Minibinder variants against a DUF3305 domain-containing protein

The starting design is a helical minibinder of 70 residues that rests mainly on its second helix against the target, a DUF3305 domain-containing protein from Gammaproteobacteria. All structures and binding effects described here come from computation, and none has been measured.

Target sequence: MTATNSDHRRDHNPSQFNVSVIIQQSPSDSRWLEDRWEAVGVVATLEEERLDRAGPSLIHQEGPVSHYLYPGFTLRLHEDECESYYYNLLSSQPHCYVVANLDDQGKPNPFLVSLSYDEAHAYLEGDDTVYTVPVPAELYRWTEAFVLDHYAPQKRTKRKRADWKSAARGPGDHEA

Starting design: MSIEEEYEGLRRDYEAFKASGDPDIEALKHAFFNLMIAFQRYKQSGERDPELAAKFERLIAQFKELIASQ

Backbone model:
Amino acid sequence: MTATNSDHRRDHNPSQFNVSVIIQQSPSDSRWLEDRWEAVGVVATLEEERLDRAGPSLIHQEGPVSHYLYPGFTLRLHEDECESYYYNLLSSQPHCYVVANLDDQGKPNPFLVSLSYDEAHAYLEGDDTVYTVPVPAELYRWTEAFVLDHYAPQKRTKRKRADWKSAARGPGDHEA
Amino acid sequence: MSIEEEYEGLRRDYEAFKASGDPDIEALKHAFFNLMIAFQRYKQSGERDPELAAKFERLIAQFKELIASQ
Repeated sequence: MTATNSDHRRDHNPSQFNVSVIIQQSPSDSRWLEDRWEAVGVVATLEEERLDRAGPSLIHQEGPVSHYLYPGFTLRLHEDECESYYYNLLSSQPHCYVVANLDDQGKPNPFLVSLSYDEAHAYLEGDDTVYTVPVPAELYRWTEAFVLDHYAPQKRTKRKRADWKSAARGPGDHEA
Repeated sequence: MSIEEEYEGLRRDYEAFKASGDPDIEALKHAFFNLMIAFQRYKQSGERDPELAAKFERLIAQFKELIASQ
């Protein structure tokens, strides 16, 4: 029990959060086009629900529109990324990033959920697709608590960056 | 959230950043990344709207210019 890299100080704010992704399938504007697929939400998942299915399940269908639940995603937060989480949560539109591969019909196979734009950007530069969805309230609170425990935001933002630029760019900054 | 709503929010963010005398570079990079995502979604939608595509491309260029000037 205590033989691991214990974070007993953090039992009330675990480093993992289980989520499911909701993906919507709808008709395109034209019948000659493929159906439209998009991630529309991320929801917290009880661990029991995570083990319910290996793949996506239809959770709602209304006319030509279907919603599928993709379970089995675990978010992990890292102390050295708290600045990125902080700026995400404070933005005008905080986002969860859902990363997926697309098949030949444009149907997504999601494989990652992240709150880090740096991580999502690396996948976007590859051949993967990234969706943005709202951060659900439970995930927002969980992430905010982690950031508050590990990051002191107002002390380290605007002036520090200007100072670093000057200090890091001393007489030897000019290179060949 | 719709592609057009995301575009309009990001356009307003750009104007706020530009009006700032000292925009936070990390906030600026975060908004720029979301703009790139919105454009990817537009391209994947199959929708052909040359005016919207041109709007995205102009806003992307504007963000790049603003980031480079910091």

Near the beginning of helix 2, binder D24 and E26 lie against target Y87, and H30 reaches target N88, Y97 and Y117. In the middle, binder F33 and I37 cover a largely hydrophobic stretch that includes target A120, L124 and V130. At the far end, binder Q40 and Q44 form hydrogen bonds to the target strand carrying T129 and V130. Helix 1 adds hydrogen bonds from binder E6 and D13 to target H95 and S92.

Changes are always in the binder. Each variant is built on the best design so far, called the reference, and compared with it.

1. A27V+G46I reduces predicted binding. In the reference, binder A27 in helix 2 only grazes target Y87, and G46 in the following loop grazes target L33. The variant has no reliable pose from which to read new contacts. A branched side chain may fit poorly at 27, or the loop may need the flexibility of glycine, but the two effects cannot be separated. Neither change is kept.

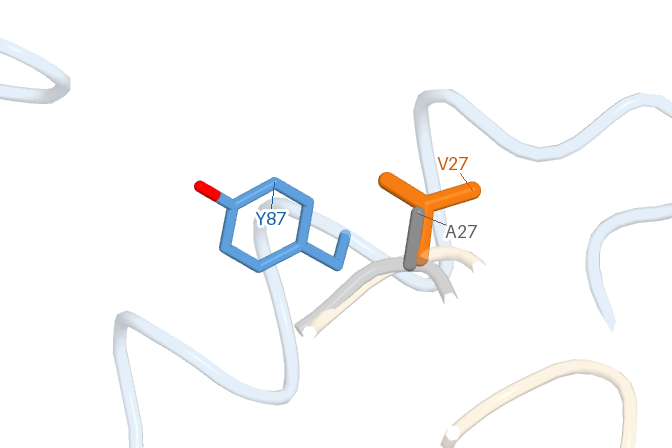
A27V beside target Y87, with the old side chain in gray, the new one in orange and the target's residues in blue. Throughout, dashed lines are the polar contacts of just the one model drawn; the text counts only contacts that most of the models share.

2. With F33L, predicted binding is essentially unchanged. Binder F33 sits among target Y97, Y117, A120 and H121. Leucine keeps these neighbors except A120, while binder I37 loses touch with target L124. A smaller hydrophobic side chain apparently serves about as well as the ring, and the reference retains F33.

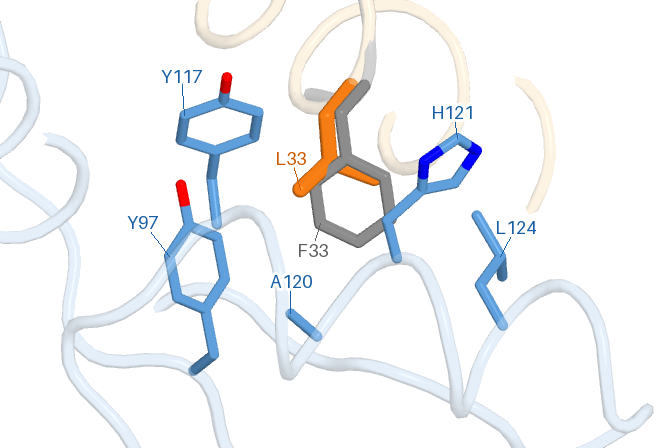
F33L with target Y97, Y117, A120, H121 and L124.

3. Predicted affinity decreases with M1N. The binder's N-terminal methionine makes only marginal contact with target Q93, and the asparagine variant cannot be placed on the target with confidence. So faint a contact does not explain the loss. The change is dropped.

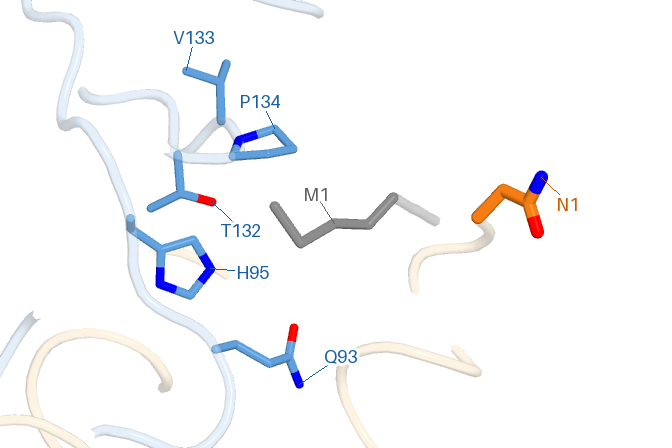
M1N, with the variant laid onto the earlier design's pose, near target Q93, H95 and T132 to P134.

4. Q44E leaves predicted binding about the same. Binder Q44, at the end of helix 2, forms a hydrogen bond with target T129, whereas glutamate finds no stable partner. Binder I37 also comes away from target L124. The hydrogen bond seems to contribute little, and a negative charge here brings no benefit, so the reference stays.

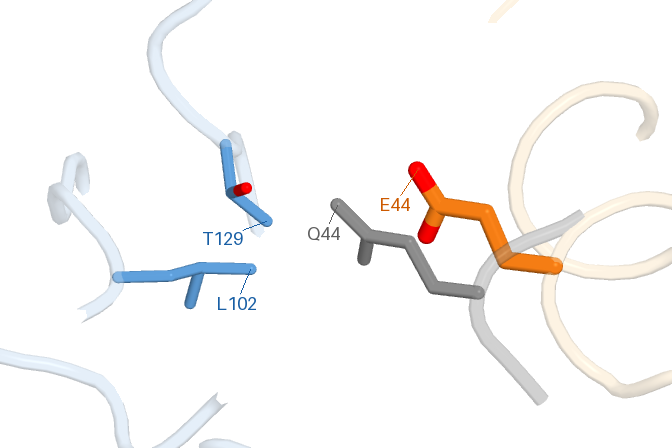
Q44E with target L102 and T129.

5. N34T+Q44R greatly improves the modelled interface. Binder R44 replaces the hydrogen bond to target T129 with a salt bridge to target E38, and lies along target T129 and Y131. Arginine suits such a site because it has a long stem for packing and a positive tip for pairing with an acid. Binder T34, in mid-helix, gives up the hydrogen bond that asparagine made to target Y97 and gains nothing steady in return.

   The pose shifts: binder F32 meets target H121, while D24 leaves target Y87 and H30 leaves target N88. The arginine is the likelier source of the gain, although this pair alone cannot establish that. The variant becomes the reference.

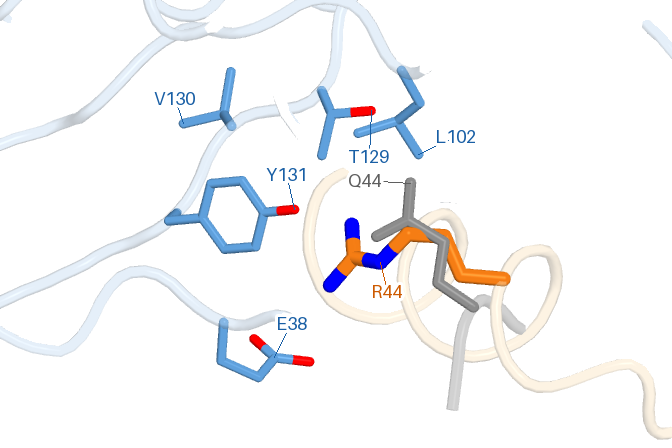
Q44R with target E38, L102, T129, V130 and Y131.

6. Predicted affinity decreases sharply for I37G+K64R. Binder I37 had rested on target L124 and V130, while K64 in helix 3 had no lasting contact with the target. No dependable pose emerges for the variant. Glycine removes a hydrophobic side chain from the middle of the interface and tends to destabilize helices, which makes it the more plausible cause, though K64R is not excluded. Both changes are discarded.

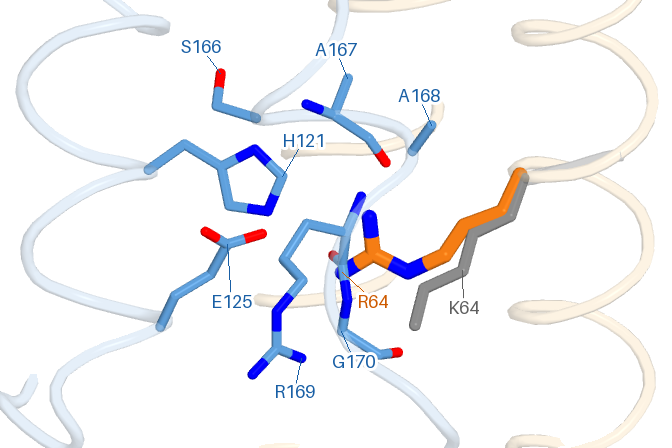
K64R, with the variant laid onto the earlier design's pose, near target H121, E125 and S166 to G170.

7. H30F+F32K increases predicted affinity. Binder F32 simply leaned on target H121, whereas lysine forms a hydrogen bond with it and a salt bridge with target E125. Binder H30 touched target Y87 and Y117 and was hydrogen-bonded to Y97, and of these phenylalanine keeps only Y117. The binder also repositions, bringing M36 onto target L124. Charge pairing at 32 and a nonpolar ring among the tyrosines at 30 could each help, so the credit is shared. Both are carried forward.

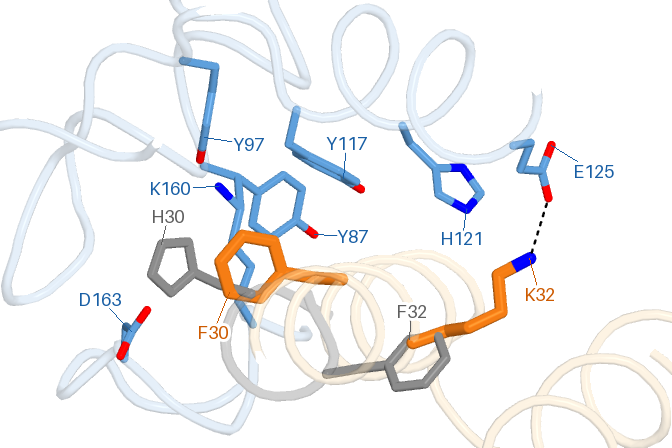
H30F+F32K with target residues including Y87, Y97, Y117, H121 and E125.

8. For D24E+F33N, predicted binding is roughly unchanged. Binder D24, in the loop before helix 2, is only loosely near target Y87 and K158 in this reference. The longer glutamate lies against Y87 and forms a hydrogen bond with it. Binder N33 loses the ring's contacts with target Y97 and A120, but stays against H121 and L124 and forms hydrogen bonds to H121 and the backbone of Y117. Binder F30 picks up target N88, and I37 picks up target Y97. These additions may offset the loss of the ring, and the reference is retained.

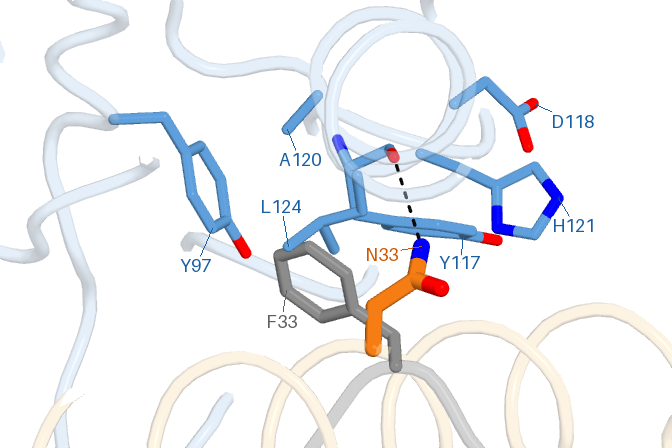
F33N with target Y97, Y117, D118, A120, H121 and L124.

9. The modelled interface deteriorates severely with I37V+R44Y. Binder I37 was seated on target V130 and T132, and the shorter valine only skims them and L124 in a shifted pose. Tyrosine at binder position 44 touches target L102 and forms a hydrogen bond with T129, but the salt bridge to E38 and the contact with Y131 are gone. A neutral ring probably cannot replace the charged arginine, and the looser fit at 37 may add to the loss. Neither change is adopted.

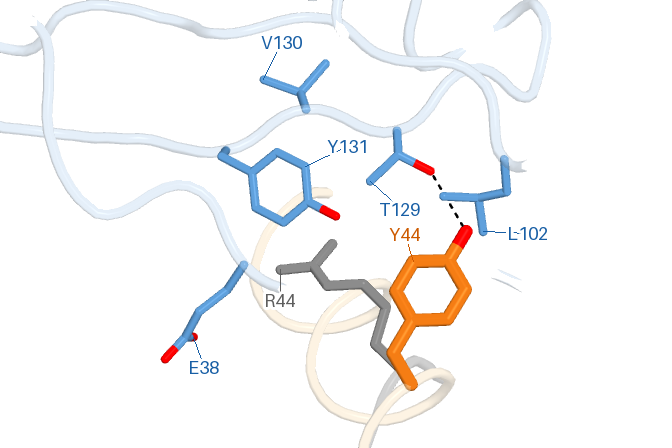
R44Y with target E38, L102, T129, V130 and Y131.

10. T34N, which restores the starting residue, improves predicted binding. Neither side chain at binder position 34 holds a steady contact with the target, so the original hydrogen bond to target Y97 does not return. Instead the pose adjusts, with binder F30 reaching target N88 and M36 reaching target H121. The effect appears indirect, perhaps because threonine's branching near the backbone sits awkwardly in this helix. The result also suggests that Q44R drove the gain in variant 5. This design is the new reference.

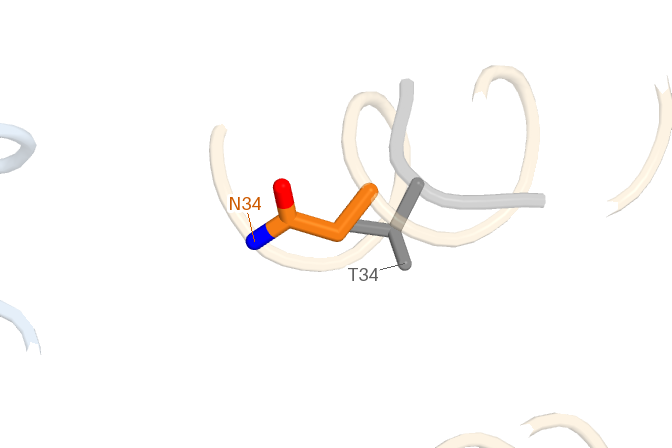
T34N, with no target residue close enough to be drawn.

11. D24L+R41K causes a large decrease in predicted affinity. By now binder D24 again rests on target Y87 and is hydrogen-bonded to it. Leucine cannot make that bond and only brushes target W164. Late in helix 2, binder position 41 trades a faint contact with target T132 for an equally faint one with target E38. As the pose moves, binder A27 meets target W164, but E26 loses target E83 and its backbone hydrogen bond to Y117, and F30 loses target Y87. The losses cluster around position 24, which points to the leucine without proving it responsible. The reference stands.

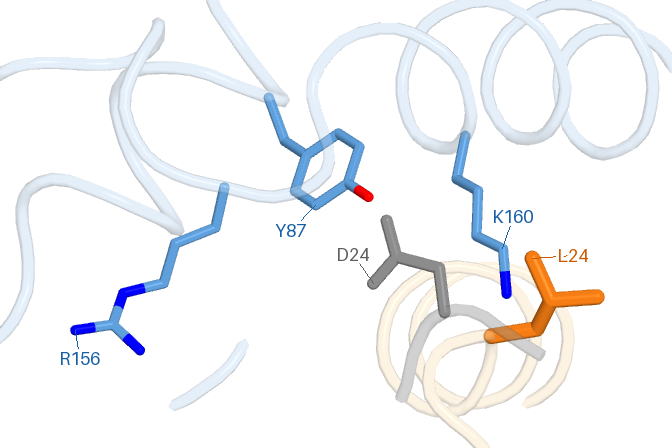
D24L with target Y87, R156 and K160.

12. M1P+I37V leaves predicted binding effectively unchanged. Neither methionine nor proline at the binder's N terminus engages the target. Binder V37 keeps target V130 but no longer reaches L124. Valine thus seems tolerable here, which makes R44Y the stronger suspect in variant 9, although the backgrounds differ. The changes are not kept.

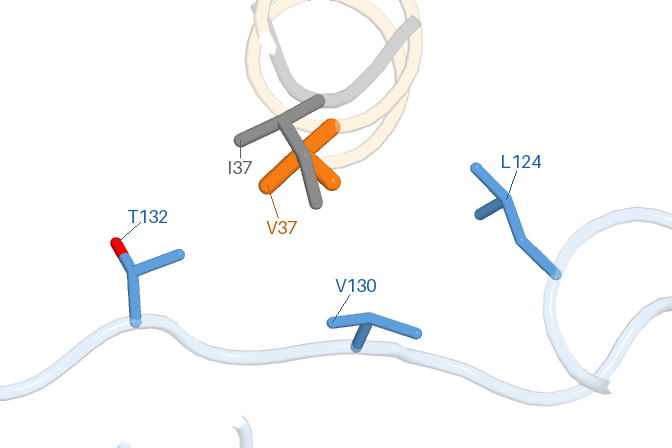
I37V with target L124, V130 and T132.

13. Predicted binding is reduced by M36E+R44Y. Binder M36, in the middle of helix 2, lay across target H121 and L124, and glutamate exchanges that packing for a hydrogen bond to H121. Binder Y44 touches only target L102, giving up arginine's contacts with E38, T129 and Y131. Both variants with this tyrosine lose the salt bridge and fare worse, though placing a charge beside a target leucine may also be costly. The reference keeps M36 and R44.

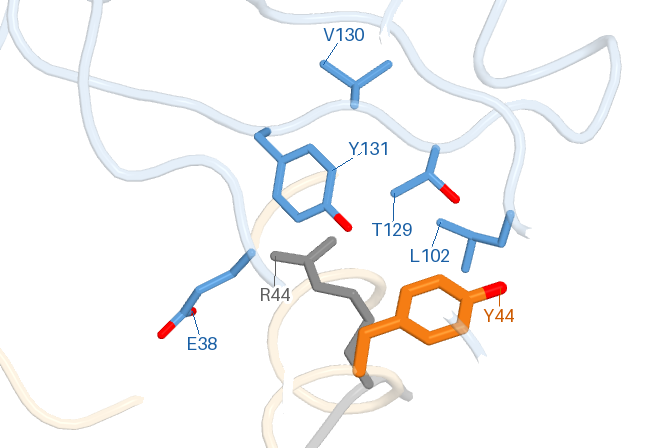
R44Y with target E38, L102, T129, V130 and Y131.

14. With D24Y+K29W, the modelled interface deteriorates. Binder Y24 lies against target Y87 and W164 but lacks aspartate's hydrogen bond to Y87. In helix 2, binder K29 hardly reached target Y117, while tryptophan settles on target H121. The pose changes, pressing binder E26 against target Y117 and W164, but F30 loses target N88, M36 loses H121 and I37 loses L124. The bulky rings seem to gain their contacts at the expense of the central ones, and neither is carried forward.

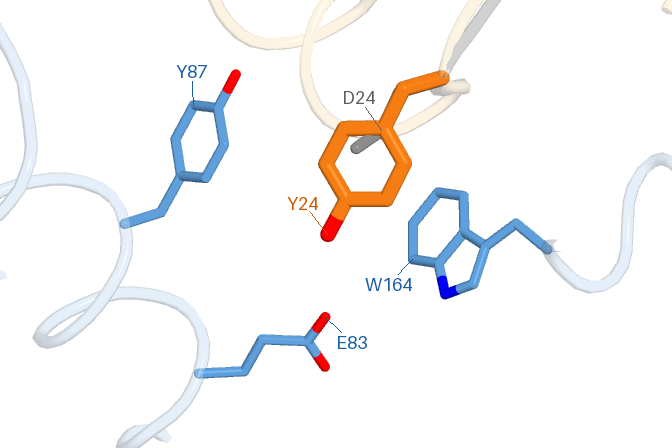
D24Y, with the old binder laid onto the new pose, beside target E83, Y87 and W164.

15. Predicted affinity increases with M1P+A27G. Binder position 1 still has no steady partner, and G27 only grazes target Y87, as alanine did. The pose shifts, but the contacts at these positions do not account for the gain. M1P was part of a neutral pair in variant 12, and enlarging position 27 was part of an unfavorable one in variant 1. Glycine may therefore let the helix settle more comfortably beside target Y87, though it is not tested alone. Both changes enter the reference.

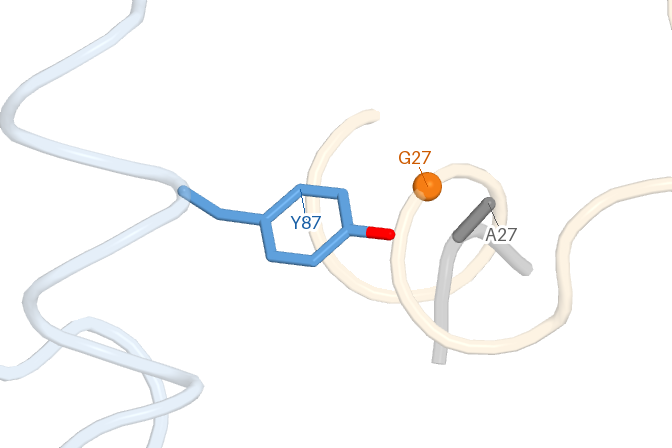
A27G beside target Y87.

16. D24H+F30L decreases predicted affinity. Binder H24 preserves both the hydrogen bond and the packing with target Y87, although it lacks aspartate's negative charge. Binder F30 spanned target Y87, N88, S91 and Y117, while leucine reaches only N88 and Y117. In the altered pose, binder I37 gains target Y97 and T132, but I37 and Q40 both leave target L124, and K32 loses its hydrogen bond to target H121. The smaller side chain at 30 is a plausible cause, though the histidine may contribute. The reference is retained.

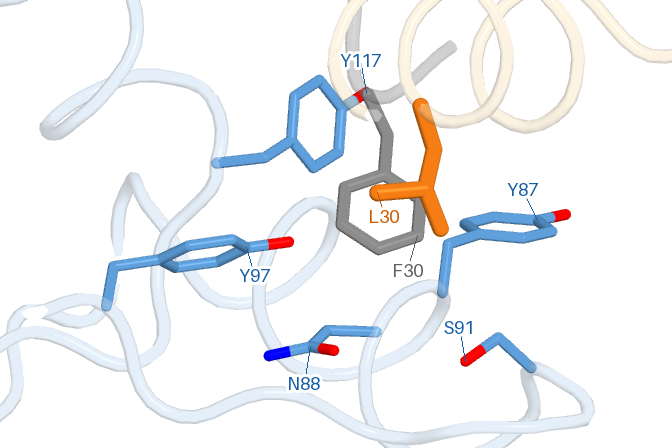
F30L with target Y87, N88, S91, Y97 and Y117.

The best design overall is variant 15, which differs from the start by M1P+A27G+H30F+F32K+Q44R. Its predicted binding is greatly improved over the starting design, and its interface is modelled with confidence.

Final design: PSIEEEYEGLRRDYEAFKASGDPDIEGLKFAKFNLMIAFQRYKRSGERDPELAAKFERLIAQFKELIASQ

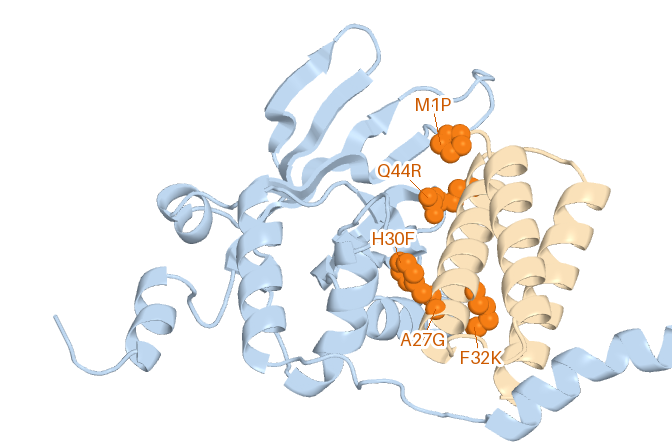
The whole final complex, with the target in pale blue, the binder in pale orange and the side chains that differ from the start as orange spheres.

For this target, the predictions favor a helix with a hydrophobic center and positive side chains that reach the acids beside it. The best-supported choice is arginine at binder position 44, paired with target E38 and lying over T129 and Y131. Lysine at 32, paired with target E125 and H121, is favored together with phenylalanine at 30, against target Y87, N88, S91 and Y117. Between them, binder F33, M36 and I37 cover the surface around target Y97, H121, L124 and V130. Position 33 is fairly permissive, accepting leucine, or asparagine alongside D24E, and position 37 appears to accept valine.

Toward the edges, the predictions favor an acidic hydrogen-bonding residue at binder position 24 for target Y87, a very small residue at 27, and asparagine over threonine at 34. Binder E26, hydrogen-bonded to target Y117, and Q40, hydrogen-bonded to the backbone of target D128 and V130, also carry the interface but are never varied.

The changes to avoid are tyrosine at binder position 44, glycine at 37, an acid at 36, leucine at 30, and bulky or nonpolar replacements at 24, 27 and 29. Each of these is seen only alongside another change, so its individual cost remains an inference. Asparagine at position 1 lowers predicted affinity on its own, for reasons the contacts do not reveal.